The starting design is an 85-residue helical minibinder that lies against a bacterial Knr4/Smi1-like domain-containing protein, mainly through its second and fifth helices.

Target sequence: METIPANSELNWEFVEPLNEKALSGLEERLKIGFSDAFKDFVKRSNYGFSQWRSFVVGNKSYTFKHVLNFNLEGLFIDFMQSLKEWLEPEEIIFANDGYGGYYLLNTATDVVLFLDTDDGSKHALLHLKMFLKKLESRG

Starting sequence: MVEAVERGMSYRNYRALRREMRRRGARSAADKTRVIREFFAANPELASPEVRAALIRIFSDPDSRDFDQLVVLFLRERARRRAAA

Computed backbone of the complex, before any changes:
């Protein structure tokens, strides 16, 4: 009898398959480079709903709701422009927590950050590979 | 409905509602409805029934497009108030 693995993969809902050139178009438009780890993540989870996945970093709990739709280049860039006061040039927004928090990626360092629009605070969470392990493994 | 919420609710109260949603871990429409109703029970003058219904829809939408737009509108309102002070 097969037992359920202790670290089940996250089941993304409502995923919209990523258009072939969506990421390269954004890289060119924004003059940034996405790591292979981030490209692979977006390919499997674009526009995906995490079913309110929760996880812990340090002593604080975080909730993940939705990956942004990378197929919608214009809307994606317009949203980042709306929040540019809180972004460094190499940073992008890639997801939200459904409560006014946003997950950012520093594309130069592959560090994931959390922006809390309650007070405008921003702080590093984890390098992308570790962040994705926390997010997509059973928490 | 996003602009109606922004006109009918202060940034401070909107932010407090978001914090309460996060604190309670409100996810389902039923949970969010309960949180919104409890939040405004102590201060019923802070939002009309129309604004409360709009908040329920905005907070419950898996797409989050209206939620993100509301965030932007309130941040711009905050910036306008700071510039005027």
């Amino acid at each position: 009898m097969e037992t359920i693995p202790a670290n089940s993969e996250l089941n993304w809902e409502f995923v919209e398959p990523l258009n072939e050139k969506a990421l390269s178009g954004l890289e060119e438009r924004l003059k940034i480079g996405f790591s292979d780890a981030f490209k692979d993540f977006v390919k499997r989870s674009n526009y995906g709903f995490s079913q309110w996945r929760s996880f812990v970093v340090g002593n604080k709990s975080y909730t993940f709701k939705h990956v942004l739709n990378f197929n919608l280049e214009g809307l994606f860039i317009d949203f980042m422009q709306s929040l540019k006061e809180w972004l460094e040039p190499e940073e992008i927004i890639f997801a939200n927590d459904g409560y006014g928090g946003y997950y950012l990626l520093n594309t130069a360092t592959d560090v994931v950050l959390f922006l809390d629009t309650d007070d405008g605070s921003k702080h590093a969470l984890l390098h992308l590979k570790m962040f994705l392990k926390k997010l997509e493994s059973r928490g | 409905m996003v602009e109606a919420v922004e006109r009918g609710m202060s940034y401070r109260n909107y932010r407090a509602l978001r914090r309460e949603m996060r604190r309670r871990g409100a996810r389902s429409a039923a949970d969010k409805t309960r949180v919104i109703r409890e939040f405004f029970a102590a201060n019923p003058e802070l939002a009309s029934p129309e604004v409360r219904a709009a908040l329920i829809r905005i907070f419950s939408d898996p797409d989050s497009r209206d939620f993100d737009q509301l965030v932007v509108l309130f941040l711009r309102e905050r910036a306008r108030r700071r510039a005027a002070a």

On binder helix 2, R15, R18, R19 and R22 face the target loops bearing D97, Y99 and D118. Helix 5 covers target F79, W86 and Y102, and the loop before it reaches target Y47. All structures and outcomes here are computed predictions, so real binding may differ. Mutations are always in the binder, each made on the best design so far, called the parent sequence.

## Design 1: positions 63 and 76

The mutations are D to R at position 63 and R to K at position 76. The original residues hydrogen-bond to target Y47 and S82, respectively. Compared with the parent sequence, this binder shows a predicted loss of affinity. It cannot be placed reliably on the target, so contacts offer no explanation.

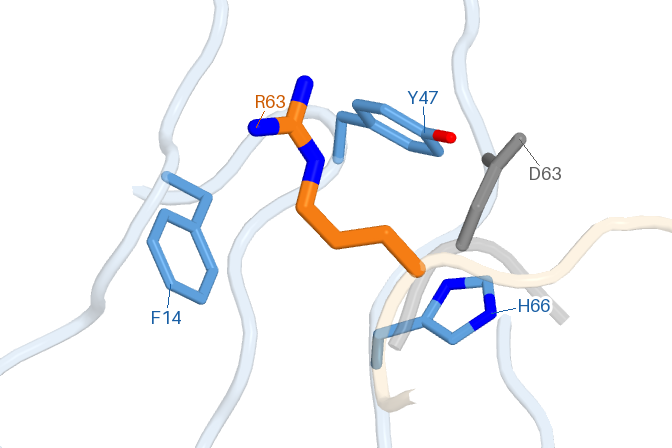
D to R at position 63, with the old side chain gray, the new one orange, and target F14, Y47 and H66 blue. The close-ups each come from a single predicted structure, whose polar contacts are dashed; the text follows the consensus of the predictions, so the two can differ.

## Design 2: positions 15 and 18

Helix 2 takes R to V at position 15 and R to Q at position 18. Both arginines contact target D118, and R18 also meets target Y99, G100 and T117. The pair is predicted to be very detrimental to binding. No dependable pose emerges, but removing positive charge beside an acidic loop is a plausible cause.

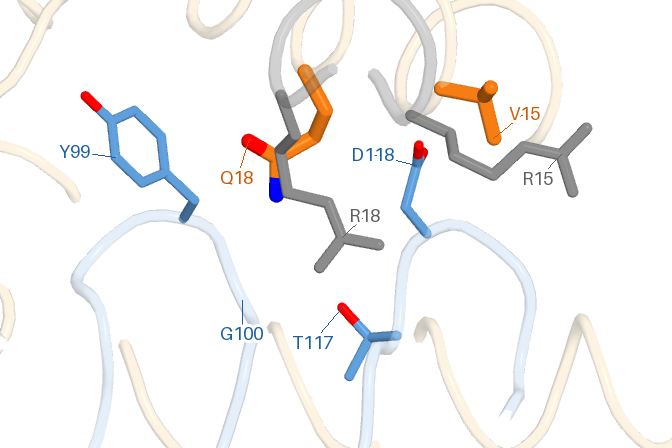
R to V at position 15 and R to Q at position 18, near target Y99, T117 and D118.

## Design 3: positions 22 and 72

R to K at position 22 alters a residue that forms salt bridges with target D97 and D118, while V to L at position 72 alters one resting on target F79 and S82. The variant is predicted to bind about equally well, and the parent sequence stays. K22 pairs with target D116, and L72 lies against target D78 and F79. Each substitute probably preserves the chemistry that matters.

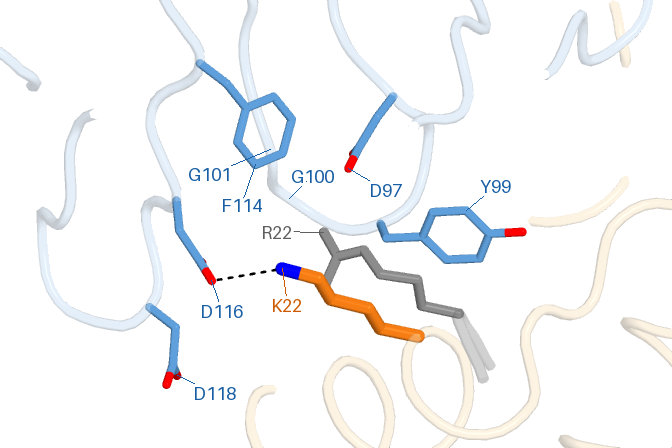
R to K at position 22, among target D97, Y99, D116 and D118.

## Design 4: positions 18 and 75

R to K at position 18 comes with L to P at position 75. The arginine pairs with target D118, and the leucine covers target W86 and T117. I'd call this a heavy loser in predicted binding. Its placement is uncertain. Proline lacks the backbone NH that a helix needs and may distort helix 5, though the lysine could also contribute.

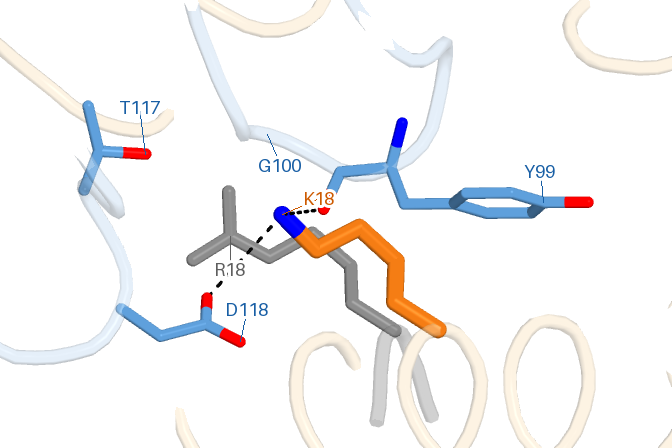
R to K at position 18, near target Y99, T117 and D118.

## Design 5: positions 63 and 71

D to R at position 63 returns, now with V to D at position 71. In the parent sequence, D63 touches target Y47, and V71 touches target Y102 and T117. This binder shows a large predicted gain in affinity and becomes the parent sequence.

R63 lies on target F14, while D71 meets target F79 and hydrogen-bonds to target Y102. A salt bridge to target D118 passes from binder R18 to R15. Since R63 also appears in the unfavorable first design, D71 is the likelier contributor, perhaps because a carboxylate suits the tyrosine hydroxyl, but neither mutation is tested alone.

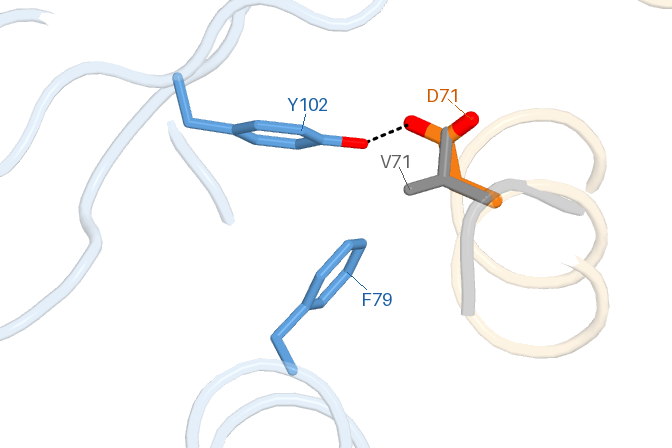
V to D at position 71, beside target F79 and Y102, with the old binder laid onto the new pose.

## Design 6: positions 71 and 82

D to H at position 71 replaces the hydrogen-bond partner of target Y102, and R to E at position 82 reverses a charge paired with target E85. The combination is expected to be strongly detrimental to binding. H71 hydrogen-bonds to target T117 instead, and E82 holds no lasting contact. Both the lost tyrosine bond and repulsion between glutamates may count.

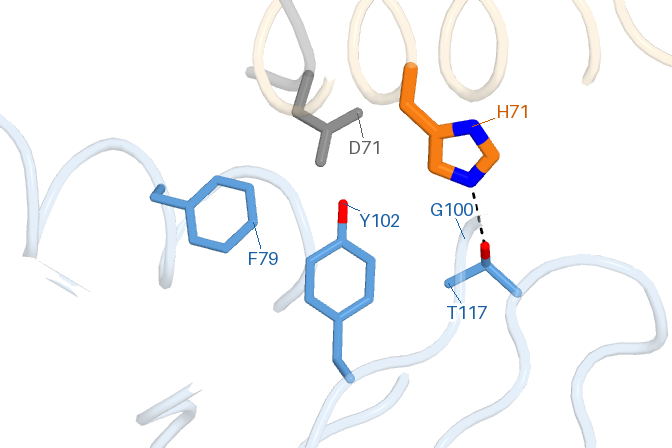
D to H at position 71, among target F79, G100, Y102 and T117.

## Design 7: positions 18 and 62

R to F at position 18 changes a residue lying on target Y99, and P to V at position 62 changes one lying on target F14 and F49. The variant is predicted to bind worse than the parent sequence. Both new residues retain those partners, and F18 adds target G100, so the contacts do not explain the loss. Proline's rigidity or arginine's charge may be missed.

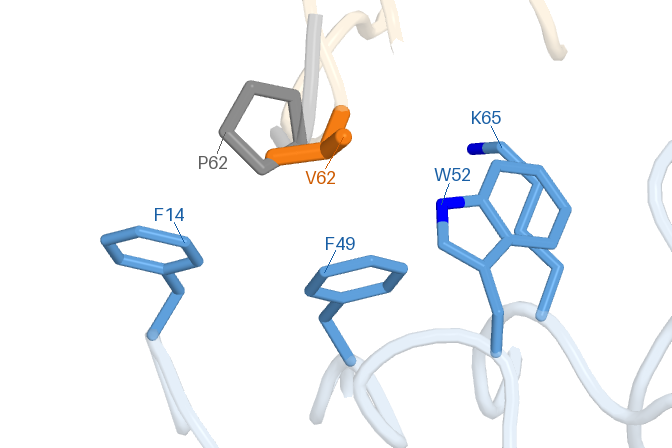
P to V at position 62, near target F14, F49 and W52.

## Design 8: positions 21 and 32

The mutations are M to L at position 21, which rests on target Y99, and K to N at position 32, which rests on target W52. I'd call the pair a predicted winner for binding, and it is carried forward. L21 stays against target Y99, and N32 now hydrogen-bonds to that tyrosine. Serving both its nonpolar ring and its polar groups may outweigh the lost packing against target W52.

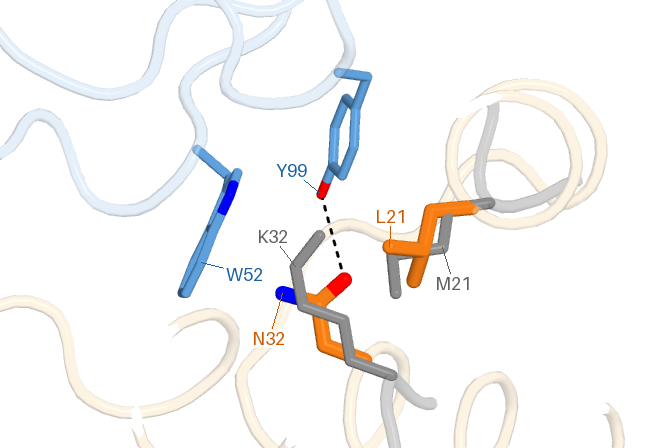
M to L at position 21 and K to N at position 32, with target W52 and Y99.

## Design 9: positions 22 and 71

R to L at position 22 accompanies D to V at position 71. Here R22 forms salt bridges with target D97 and D116, and D71 hydrogen-bonds to target Y102. Against the parent sequence, the binder shows a computed loss of affinity. The pose shifts, leaving L22 against target Y99 and V71 against target Y102. Nonpolar contact apparently cannot replace the polar bonds.

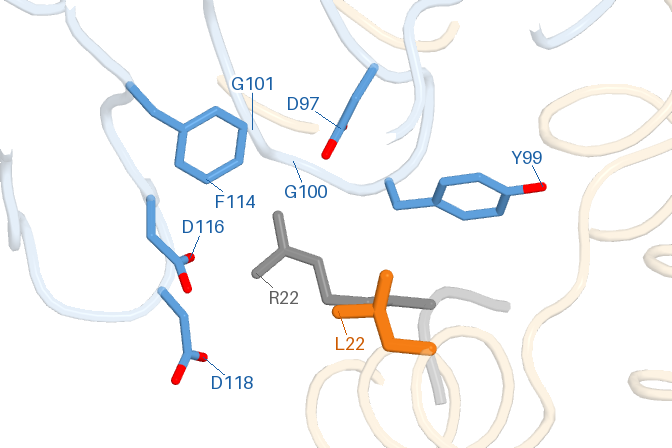
R to L at position 22, among target D97, Y99 and D116.

## Design 10: positions 60 and 82

S to F at position 60 affects a residue with no stable target contact, and R to N at position 82 affects the salt bridge to target E85. The pair is expected to be detrimental to binding. F60 finds no partner, while N82 hydrogen-bonds to target E85. The cost could lie in the lost charge or in an aromatic ring with no target surface to cover.

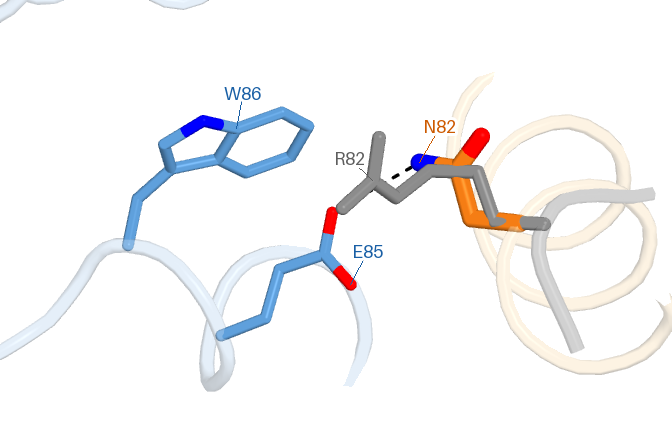
R to N at position 82, beside target E85 and W86.

## Design 11: positions 32 and 71

N to L at position 32 and D to V at position 71 replace residues that hydrogen-bond to target Y99 and Y102, respectively. The variant is predicted to bind worse. L32 turns to target W52, and V71 remains against target F79 and Y102. Neither side chain can hydrogen-bond, which suggests that these tyrosines favor polar partners here.

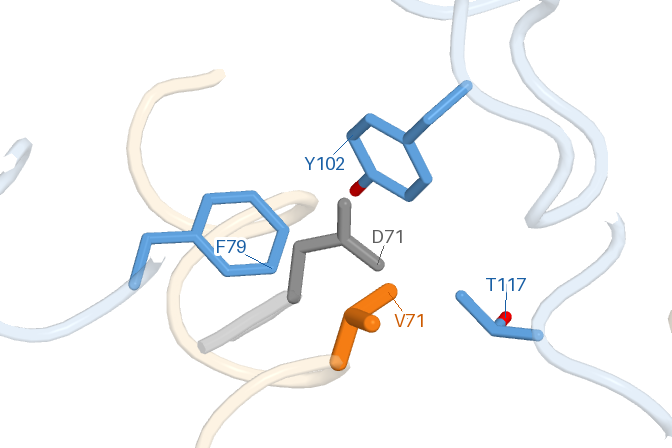
D to V at position 71, near target F79, Y102 and T117.

## Design 12: positions 46 and 72

L to G at position 46 falls in a loop without steady target contact. V to I at position 72 enlarges a residue touching the target's L75, D78 and F79. I'd call this a loser in modelled binding. I72 keeps the same neighbors and G46 gains none, while binder S64 loses its backbone bond to target Y47. Glycine may loosen the fold, but the contacts leave the cause open.

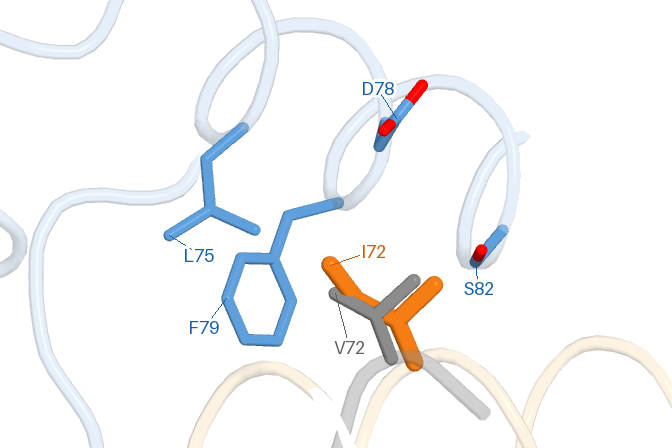
V to I at position 72, against target L75, D78 and F79.

## Design 13: positions 18 and 22

R to S at position 18 joins R to M at position 22. Both arginines lie on target Y99, and R22 also pairs with target D97 and D116. Relative to the parent sequence, predicted affinity falls. S18 only grazes target Y99, and M22 covers it without salt bridges. Neutral side chains seem poorly matched to this acidic patch.

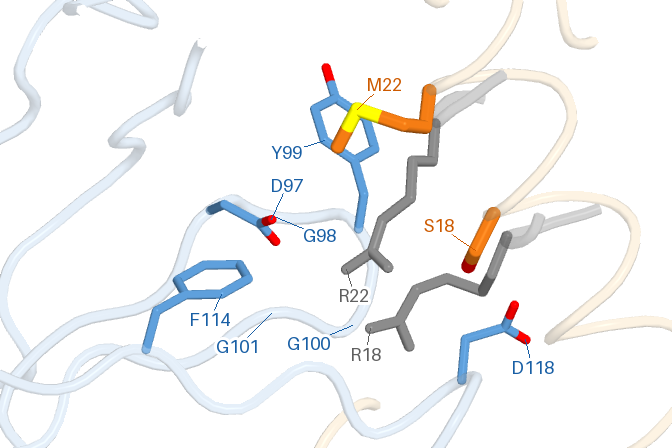
R to S at position 18 and R to M at position 22, near target D97, Y99 and D118.

## Design 14: positions 64 and 81

The mutations are S to L at position 64, which has a backbone hydrogen bond with target Y47, and R to E at position 81, which has no regular target partner. They are predicted to benefit binding and give the new parent sequence.

L64 keeps the backbone bond, and E81 stays off the interface. Elsewhere, binder R78 gains a hydrogen bond to the backbone of target D118, while binder R82 loses its salt bridge to target E85. The benefit may be indirect, through the shape of the loop or the balance of charge along helix 5.

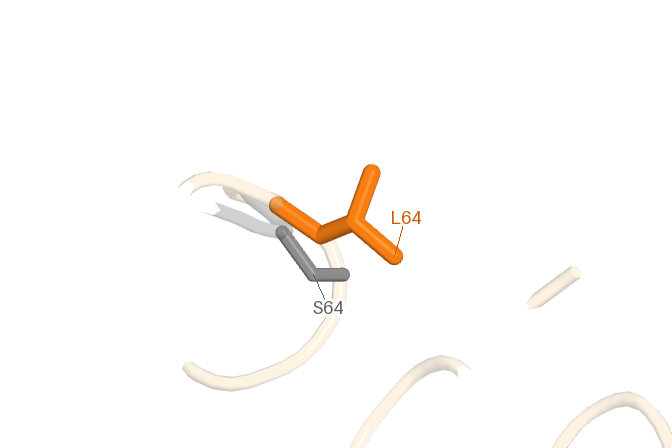
S to L at position 64, with no target residue close enough to draw.

## Design 15: positions 15 and 18

R to I at position 15 comes with R to P at position 18. R15 holds the backbone and carboxylate of target D118, whereas R18 now only brushes the region around target Y99. The variant is expected to bind far worse. I15 loses touch with the target, and P18 sits on target Y99. Losing the grip on target D118 and putting proline into helix 2 are both plausible causes.

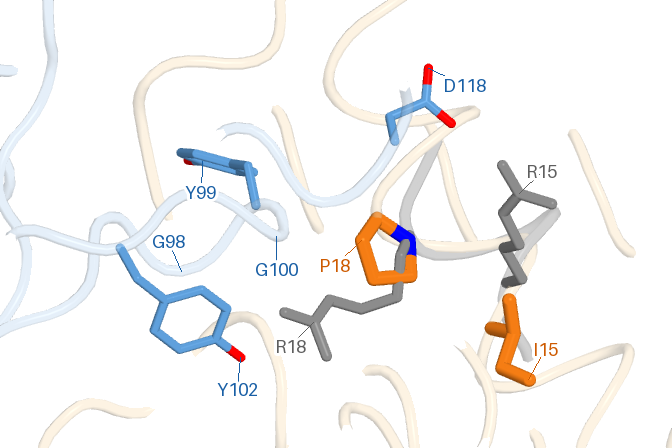
R to I at position 15 and R to P at position 18, near target Y99, Y102 and D118.

## Design 16: positions 22 and 62

R to Q at position 22 changes the partner of target Y99 and D116, and P to E at position 62 changes the residue covering target F14 and F49. I'd call this a loser for predicted binding, by a wide margin. Q22 retains only packing against target Y99, and E62 makes no persistent contact. Glutamine cannot form the salt bridge, and a carboxylate probably suits the phenylalanine rings poorly.

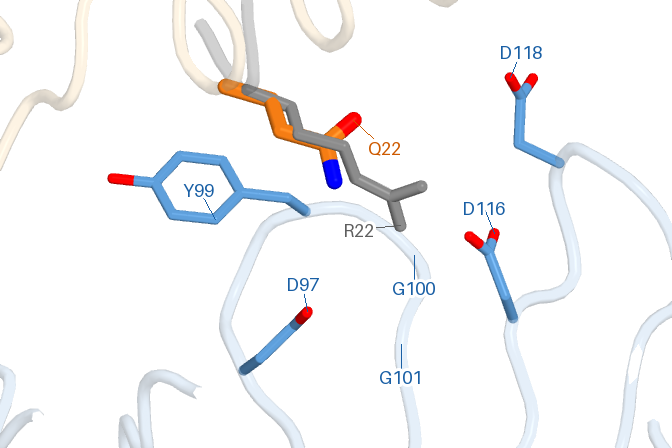
R to Q at position 22, among target D97, Y99, D116 and D118.

## Design 17: positions 15 and 21

R to V at position 15 is paired with L to Q at position 21. The old residues contact target D118 and Y99, respectively. Compared with the parent sequence, the binder shows a large predicted loss of affinity. Q21 still meets target Y99, but V15 has no partner. The missing bonds to target D118 are the most visible explanation, though a more polar residue 21 may add to the cost.

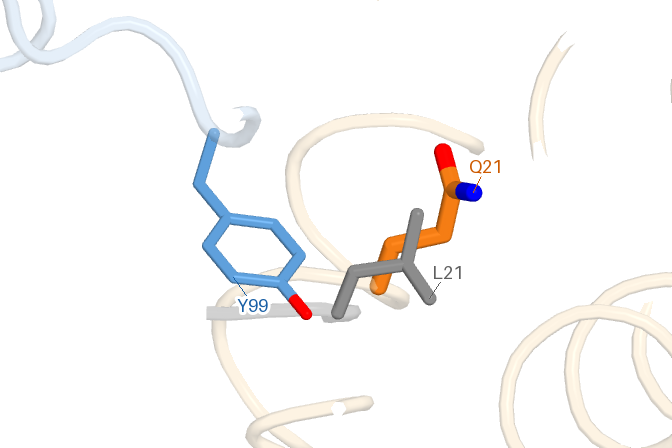
L to Q at position 21, beside target Y99.

## Design 18: positions 18 and 27

R to F at position 18 replaces a glancing contact around target Y99, and R to L at position 27 replaces a hydrogen-bond partner of target S54. The pair is predicted to be detrimental to binding. F18 lies on target Y99 and G100, and L27 on target W52 and T63. The added packing apparently does not repay the loss of positive charge or of the hydrogen bond.

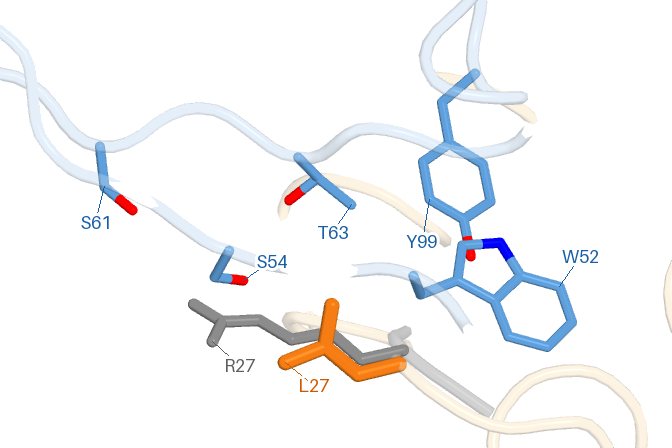
R to L at position 27, near target W52, S54 and T63.

## The best design and what the target favors

Design 14 is the best overall, with a confidently modelled interface and far better predicted binding than the start. It carries L21, N32, R63, L64, D71 and E81, accumulated through designs 5, 8 and 14.

Final sequence: MVEAVERGMSYRNYRALRRELRRRGARSAADNTRVIREFFAANPELASPEVRAALIRIFSDPRLRDFDQLDVLFLRERARERAAA

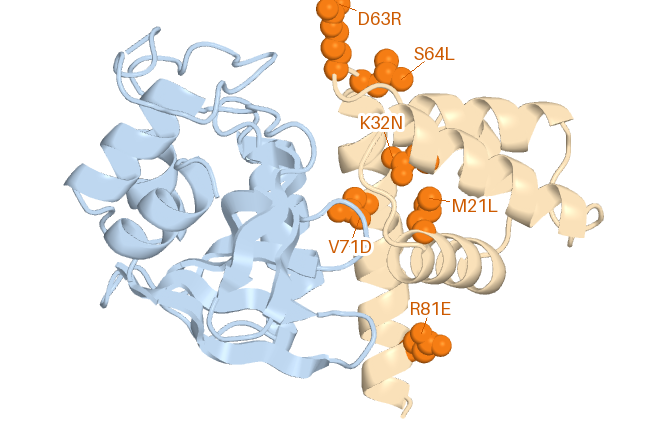
The whole final complex, with the target pale blue, the binder pale orange, and side chains that differ from the start as orange spheres.

Because the mutations come in pairs, preferences at single positions are inferences. On helix 2, the predictions favor positive side chains at positions 15, 19 and 22, facing target D116 and D118, with lysine apparently tolerated at 22. R18 also seems worth keeping despite its faint final contacts, since every design that replaces it fares worse.

Around the target's tyrosines, the predictions favor packing combined with hydrogen bonding: leucine at 21 and asparagine at 32 for target Y99, and aspartate at 71 for target Y102. Nonpolar contact comes from proline at 62, on target F14 and F49, and from aliphatic side chains at 72 and 75, on target F79. The changes to avoid, as far as these predictions go, are neutralizing the interface arginines, putting proline into helix 2 or 5, replacing the proline at 62, and trading the polar residues at 27, 32 and 71 for purely hydrophobic ones.